Engineer: The target is RPABC3, a subunit of DNA-directed RNA polymerases I, II and III.

Target sequence: MAGILFEDIFDVKDIDPEGKKFDRVSRLHCESESFKMDLILDVNIQIYPVDLGDKFRLVIASTLYEDGTLDDGEYNPTDDRPSRADQFEYVMYGKVYRIEGDETSTEAATRLSAYVSYGGLLMRLQGDANNLHGFEVDSRVYLLMKKLAF

Starting minibinder: SEEERERRLAEFKEALAEAARRGDFPPARVERLQRLIEGATPEQFRARAPQLIPQFTQEMMQTESGIRMYRALFPRQ

The predicted pose of the binder on its target:
Amino acid sequence: MAGILFEDIFDVKDIDPEGKKFDRVSRLHCESESFKMDLILDVNIQIYPVDLGDKFRLVIASTLYEDGTLDDGEYNPTDDRPSRADQFEYVMYGKVYRIEGDETSTEAATRLSAYVSYGGLLMRLQGDANNLHGFEVDSRVYLLMKKLAF
Amino acid sequence: SEEERERRLAEFKEALAEAARRGDFPPARVERLQRLIEGATPEQFRARAPQLIPQFTQEMMQTESGIRMYRALFPRQ
């Protein structure tokens, strides 16, 4: 019960395929290495540069606390628990604003799309519904990224 | 290391002070960030990431001070 909603490794397949709208943000098109998940993700490339062919670990979590307790946004001066952020290089805070099914699919497994906004930066995470059960509209989530070394 | 944590806290404080002087952030945001780190040891600063990270907006991360503050929250920058 660690508060992790989703975790996978993604491969950057394309960057800004429709051109840039903003100088400091790139839209990544990524595919899961093992599970046929599709990811569209806006990233602040001034903070976190990304290149074609990069691989990264992605975690979506409901809390940064490793014990899974929710953060409520209030200051707690006695709290010294470790944070998940210590293990990652890039973290965004956002809100799930849309979840939709892919009813056009004729395959056996239901596909879902989860949409998250990180202060205006988009994530669309799409794939097998079994991998997306933890997402709820209007819930708040953290995105955590770490590039993998080759 | 303890020395690295000390440097990160010092850099965060310096960048926050610079942001305040330049007017890079809304005053209420500066005050909130100051309260979150007031009196914090380097270890407490590290542990405050869950309260600090949500305070960073896209506008803040367009500034040099904001980027310096944000990077100080993570050990591997």

Analyst: The structures and binding effects here are all model predictions, so experiments might show something different.

Engineer: What does p.Arg48His/p.Gln51Glu/p.Pro54Arg/p.Gln58Pro do in the first round?

Analyst: It is predicted to impair binding severely. In the starting binder's third helix, Arg48 rests on target Tyr75, Gln51 hydrogen-bonds to target Tyr65, and Pro54 lies against target Tyr93 and Tyr142. Gln58, in the fourth helix, meets target Leu121. The variant cannot be placed reliably, and no single substitution can be blamed. The start remains the parent sequence.

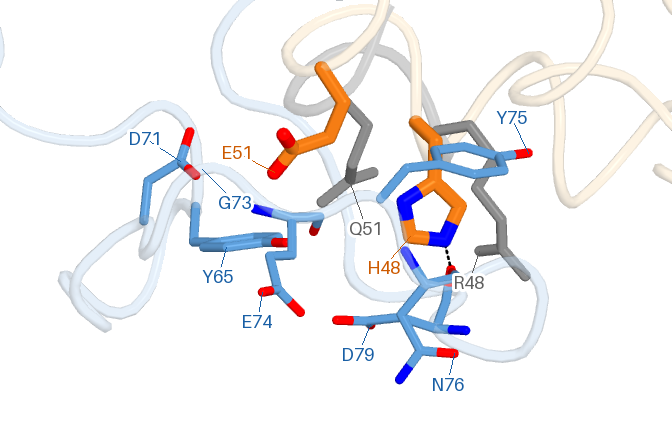
Close-up of p.Arg48His/p.Gln51Glu near target Tyr65 and Tyr75, with old side chains gray, new ones orange and target residues blue. Dashes in these pictures mark polar contacts in a single prediction; the description keeps to bonds found in a majority of the models.

Engineer: What about p.Gln58Trp?

Analyst: The modelled interface deteriorates. Glutamine sits against target Leu121, whereas tryptophan leaves the binder without a dependable pose. The indole ring may be too bulky for this site.

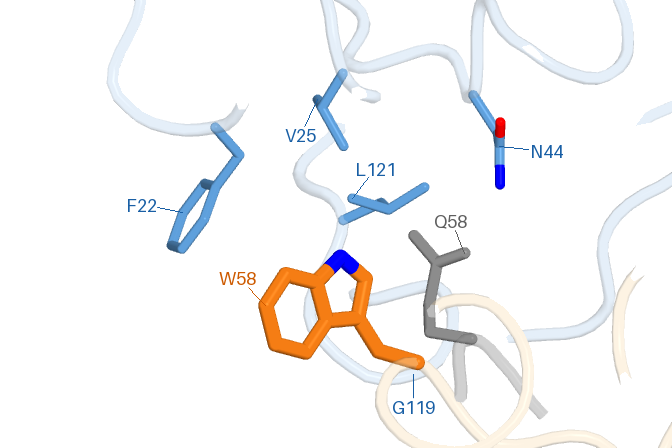
The p.Gln58Trp site with target Phe22, Gly119 and Leu121.

Engineer: And p.Pro54Arg alone?

Analyst: This is predicted to improve binding and becomes the parent sequence. Arginine keeps proline's contact with target Tyr93, hydrogen-bonds to target Tyr142 and reaches target Asp72. It also forms a salt bridge with target Asp71 and a hydrogen bond to that residue's backbone. A long, positive side chain seems to suit this mix of acidic and aromatic groups. Neighbouring contacts shift too, with binder Ala47 replacing binder Leu36 against target Tyr75. The first round's combination concealed a useful substitution.

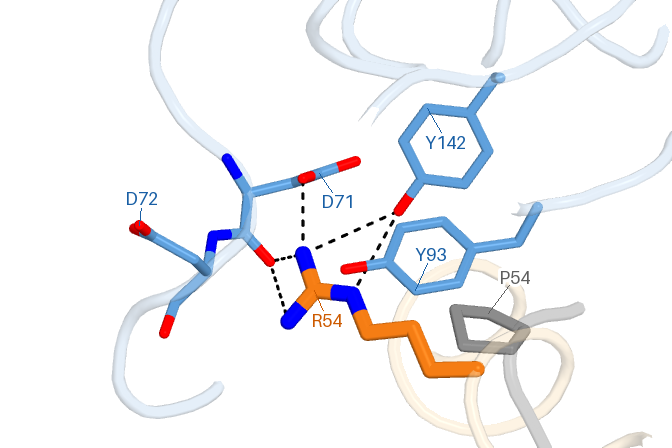
Target Asp71, Asp72, Tyr93 and Tyr142 around p.Pro54Arg.

Engineer: How does p.Thr63Ser fare?

Analyst: Predicted binding is about the same, so the parent sequence stays. Either loop residue only grazes target Arg24, and binder Gln62 loses its packing against that arginine at no evident cost.

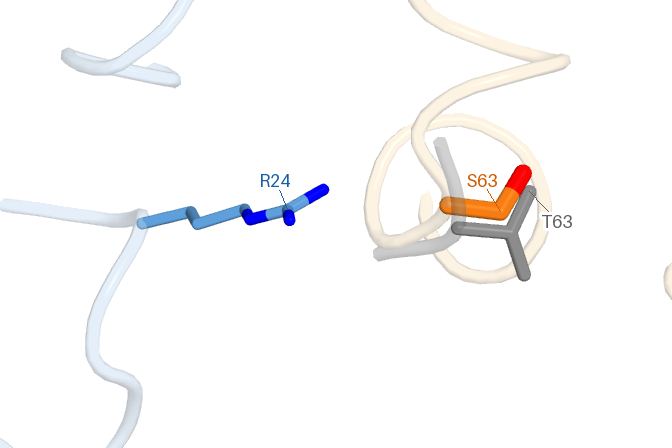
The p.Thr63Ser substitution beside target Arg24.

Engineer: What happens with p.Arg46Lys/p.Gln51Arg/p.Ile53Lys/p.Glu64Phe?

Analyst: The modelled interface deteriorates sharply. In the parent sequence, Arg46 pairs with target Asp86, Gln51 hydrogen-bonds to the backbone of target Asp71, Ile53 lies against target Tyr93 and Tyr142, and Glu64 in the fifth helix brushes target Arg24. The variant has no trustworthy placement. Putting a charge at the hydrophobic position 53 could be costly, but this round does not isolate it.

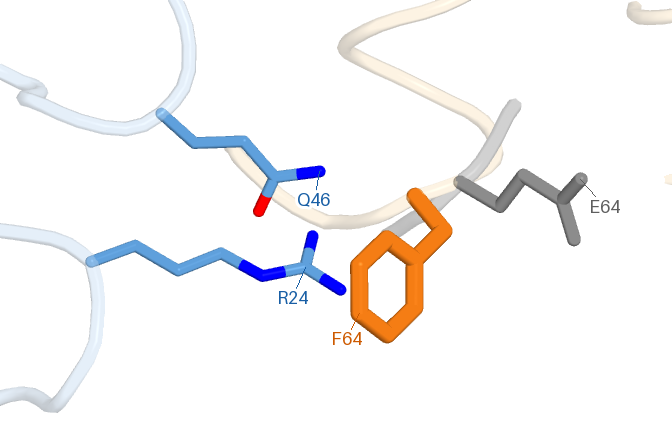
The p.Glu64Phe site near target Arg24 and Gln46, with the variant laid onto the earlier design's pose.

Engineer: What does p.Ala49Arg do in the third helix?

Analyst: The modelled interface improves, and the substitution is carried forward. Alanine has no consistent partner, while arginine forms a salt bridge with target Asp86, which binder Arg46 already engages. The added charge pairing probably explains the gain, even though binder Ile53 loses touch with target Tyr93.

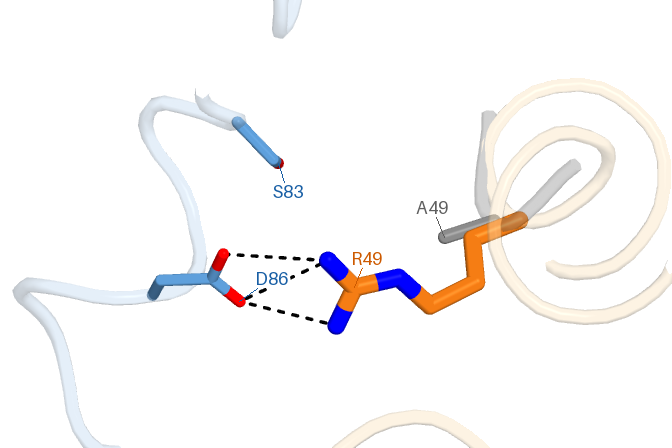
Target Ser83 and Asp86 beside p.Ala49Arg.

Engineer: And p.Gln58Thr?

Analyst: It is predicted to impair binding. Like glutamine, threonine touches target Leu121 and shares a backbone-to-backbone hydrogen bond with target Gly119. It adds hydrogen bonds to the backbones of both, and it and binder Gln62 now meet target Phe22. These contacts do not explain the decline, though a beta-branched residue may sit poorly in this helix.

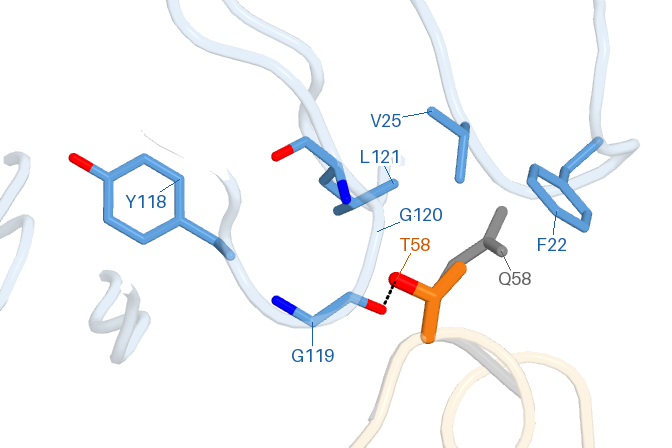
The p.Gln58Thr substitution among target Phe22, Gly119 and Leu121.

Engineer: How does p.Ala47Ser/p.Gln58Asn/p.Met61Leu/p.Phe74Ile compare?

Analyst: Together they are predicted to improve binding, and all enter the parent sequence. Binder Ser47 skims target Tyr75, much as alanine does. In the fourth helix, Asn58 preserves the contacts with target Gly119 and Leu121, while Leu61 still leans on target Ile47 and bonds through its backbone to target Asn44. The binder's loop residue Ile74 keeps target Val91 but gives up target Ala85. Elsewhere, the backbone of binder Thr63 gains a hydrogen bond to target Arg24. The benefit cannot be assigned to any one substitution.

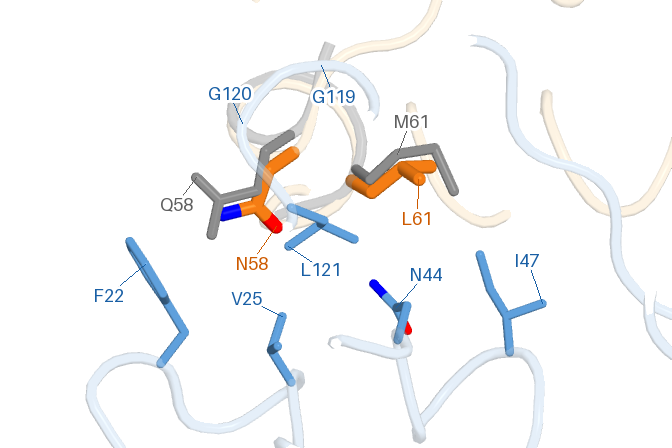
The p.Gln58Asn/p.Met61Leu sites with target Asn44, Ile47, Gly119 and Leu121.

Engineer: What comes of p.Thr57Asp?

Analyst: The modelled interface holds steady, and threonine stays. Aspartate brings this loop position into fuller contact with target Gly119, but glycine offers no charged partner for it.

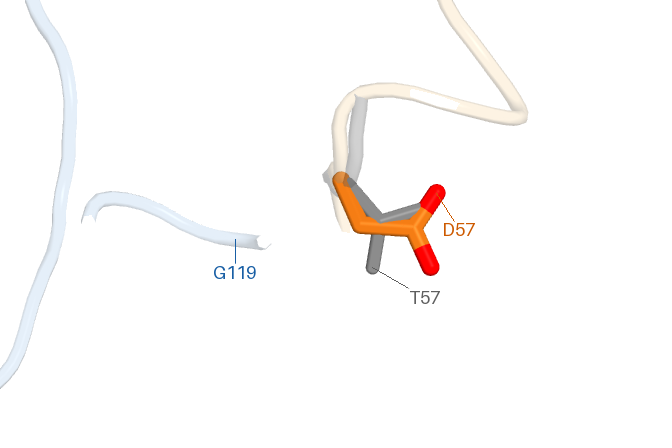
Target Gly119 next to p.Thr57Asp.

Engineer: And p.Ser47Asn?

Analyst: Predicted binding hardly changes, so serine is retained. Asparagine settles against target Tyr75, which serine only skims, yet closer contact from this part of the third helix brings no clear benefit.

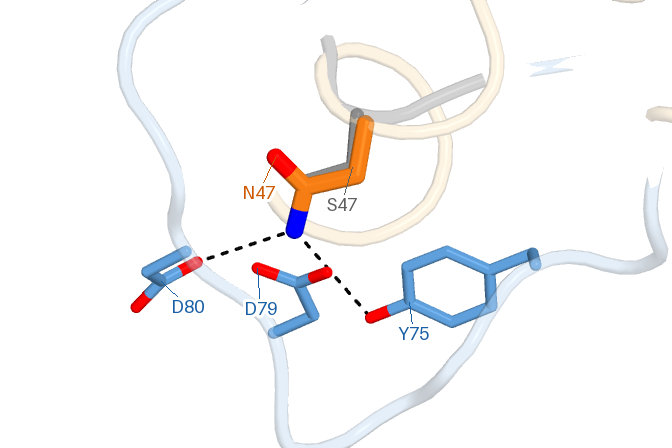
The p.Ser47Asn site near target Tyr75, Asp79 and Asp80.

Engineer: What is the effect of p.Pro75Lys?

Analyst: The modelled interface deteriorates. This loop proline has no lasting target contact, and lysine merely brushes target Phe88. Binder Thr63 also loses its bond to target Arg24. Proline's rigidity may help indirectly by shaping the loop.

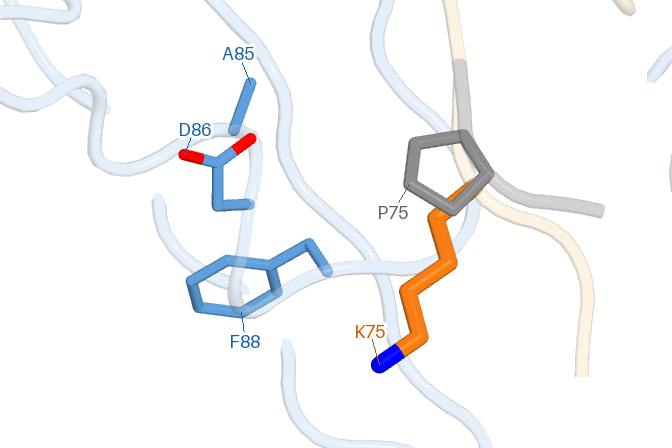
Target Ala85, Asp86 and Phe88 near p.Pro75Lys.

Engineer: What about p.Arg49Asn?

Analyst: It is predicted to impair binding greatly. The salt bridge to target Asp86 disappears, and the shorter, neutral asparagine lies against target Tyr75 instead. Binder Arg48 picks up target Pro77, while binder Arg54 and Thr63 lose their respective contacts with target Asp72 and Arg24. This suggests that the charge pair helps hold the third helix in position.

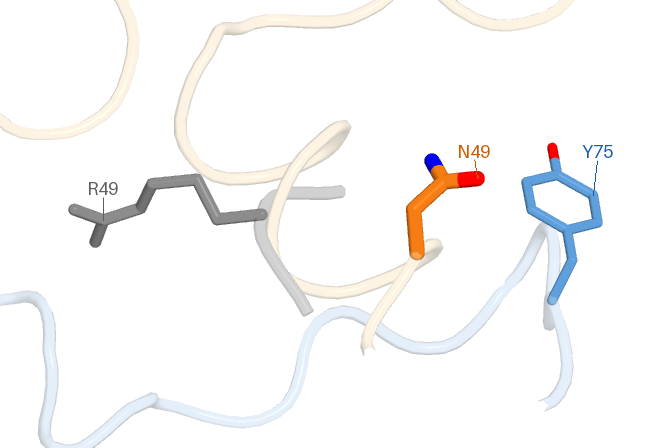
The p.Arg49Asn site beside target Tyr75, with the old binder laid onto the new pose.

Engineer: How does p.Ile67Gln do in the fifth helix?

Analyst: Here the modelled interface deteriorates. Glutamine still touches target Ile47 and adds a hydrogen bond to target Gln46. Other contacts appear, including binder Leu61 with target Met92, but binder Thr63 loses its bond to target Arg24. A polar amide is probably a poorer partner than isoleucine for the hydrophobic target Ile47.

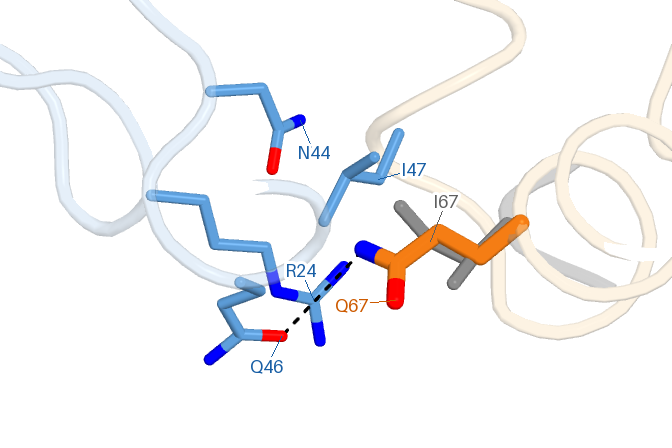
Target Arg24, Asn44, Gln46 and Ile47 around p.Ile67Gln.

Engineer: And p.Gln77Asn, at the C-terminus?

Analyst: Binding is predicted to be much the same, and the parent sequence stands. Glutamine reaches target Tyr48, whereas asparagine finds no stable partner, so that contact appears dispensable.

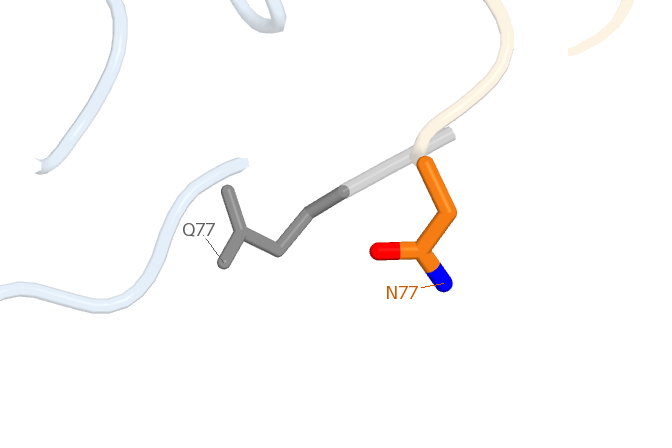
The p.Gln77Asn site, with the old binder laid onto the new pose and no target residue near enough to draw.

Engineer: What does p.Arg32Trp/p.Leu61Ser/p.Glu64Tyr/p.Ile74Leu give?

Analyst: The modelled interface deteriorates severely. In the parent sequence, Arg32 in the second helix has no regular target contact, Leu61 engages target Asn44 and Ile47, Glu64 forms a salt bridge with target Arg24, and Ile74 touches target Val91. The variant's binding position is uncertain. Losing hydrophobic packing and a charge pair could both matter, but their effects cannot be separated.

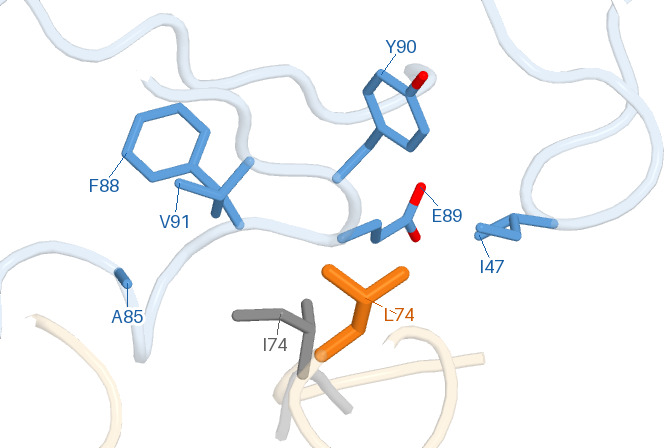
The p.Ile74Leu substitution near target Ile47, Ala85 and Val91.

Engineer: What happens with p.Pro50Val?

Analyst: It is predicted to impair binding by a large margin. Valine keeps proline's contacts with target Leu64 and Asp71 and adds target Tyr65. However, binder Arg54 loses its salt bridge to target Asp71 and its hydrogen bond to target Tyr142, and binder Asn58 loses its backbone bond to target Gly119. Proline may set a geometry in the third helix that those interactions need.

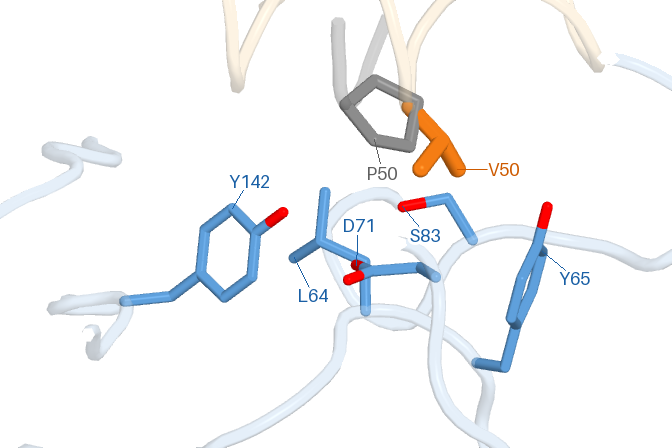
Target Leu64, Tyr65, Asp71 and Tyr142 around p.Pro50Val.

Engineer: And p.Phe56Ile?

Analyst: The modelled interface deteriorates. This loop phenylalanine only grazes target Gly119, and isoleucine makes no persistent contact. Binder Arg76 now meets target Tyr48 but also approaches the similarly charged target Lys147. Repulsion or altered packing within the binder might be responsible.

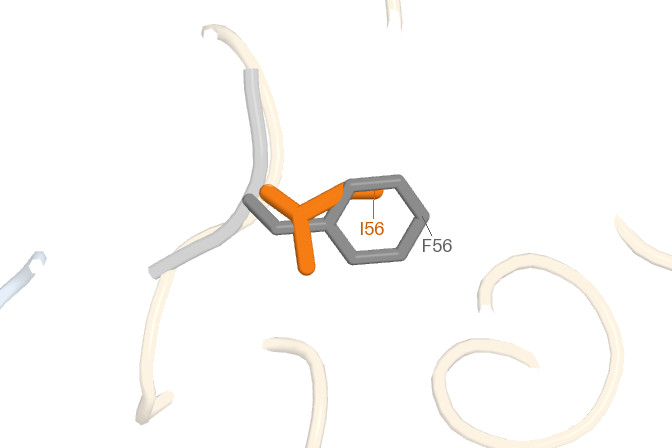
The p.Phe56Ile site, with no target residue close enough to show.

Engineer: How does p.Gln51Tyr fare?

Analyst: Predicted binding is essentially unchanged, so glutamine stays. It lightly touches the target loop from Asp71 to Tyr75. Tyrosine rests on target Tyr75 and hydrogen-bonds to the backbone of target Gly73, but binder Arg54 loses contact with target Asp72. The gains and losses may cancel.

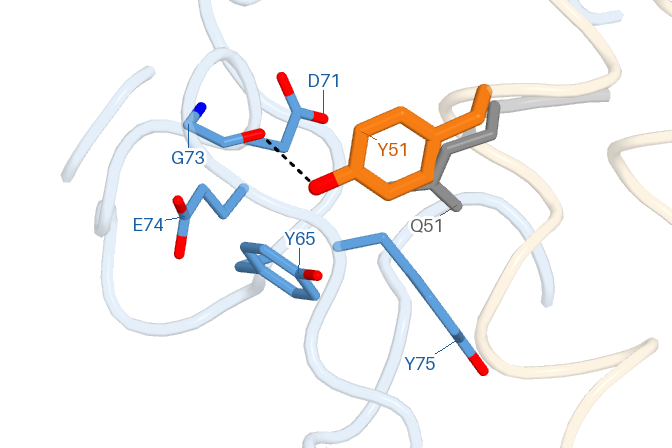
The p.Gln51Tyr substitution beside target Asp71, Gly73 and Tyr75.

Engineer: Which design is best overall?

Analyst: The one carrying p.Ala47Ser/p.Ala49Arg/p.Pro54Arg/p.Gln58Asn/p.Met61Leu/p.Phe74Ile. It is predicted to bind far better than the start, and its interface is modelled with confidence.

Final sequence: SEEERERRLAEFKEALAEAARRGDFPPARVERLQRLIEGATPEQFRSRRPQLIRQFTNEMLQTESGIRMYRALIPRQ

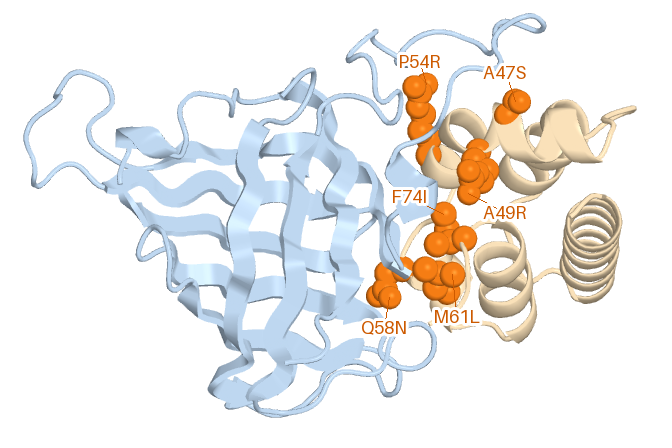
The whole final complex, with the target pale blue, the binder pale orange and side chains that differ from the start as orange spheres.

Engineer: So what does this target want from a binder?

Analyst: The predictions favor long, positive side chains on the third helix, facing the target's acidic residues. The clearest cases are binder Arg54, against target Asp71 and Tyr142, and binder Arg49, which joins Arg46 at target Asp86. They also favor a hydrophobic face, with binder Leu61, Ile67 and Tyr70 on target Ile47, and binder Ile53 and Ile74 on target Val91, although only position 67 is tested alone. An amide side chain suits binder position 58, beside target Gly119 and Leu121, while binder Glu64 and the backbone of Thr63 engage target Arg24.

Within the binder, the predictions favor keeping Pro50, Phe56 and Pro75, possibly for shape, and avoiding tryptophan or threonine at 58, asparagine at 49 and glutamine at 67. The single substitutions at 47, 51, 57, 63 and 77 matter little. Extra contacts alone do not ensure better predicted binding, especially when they come at the cost of the salt bridges to target Asp71 or Asp86.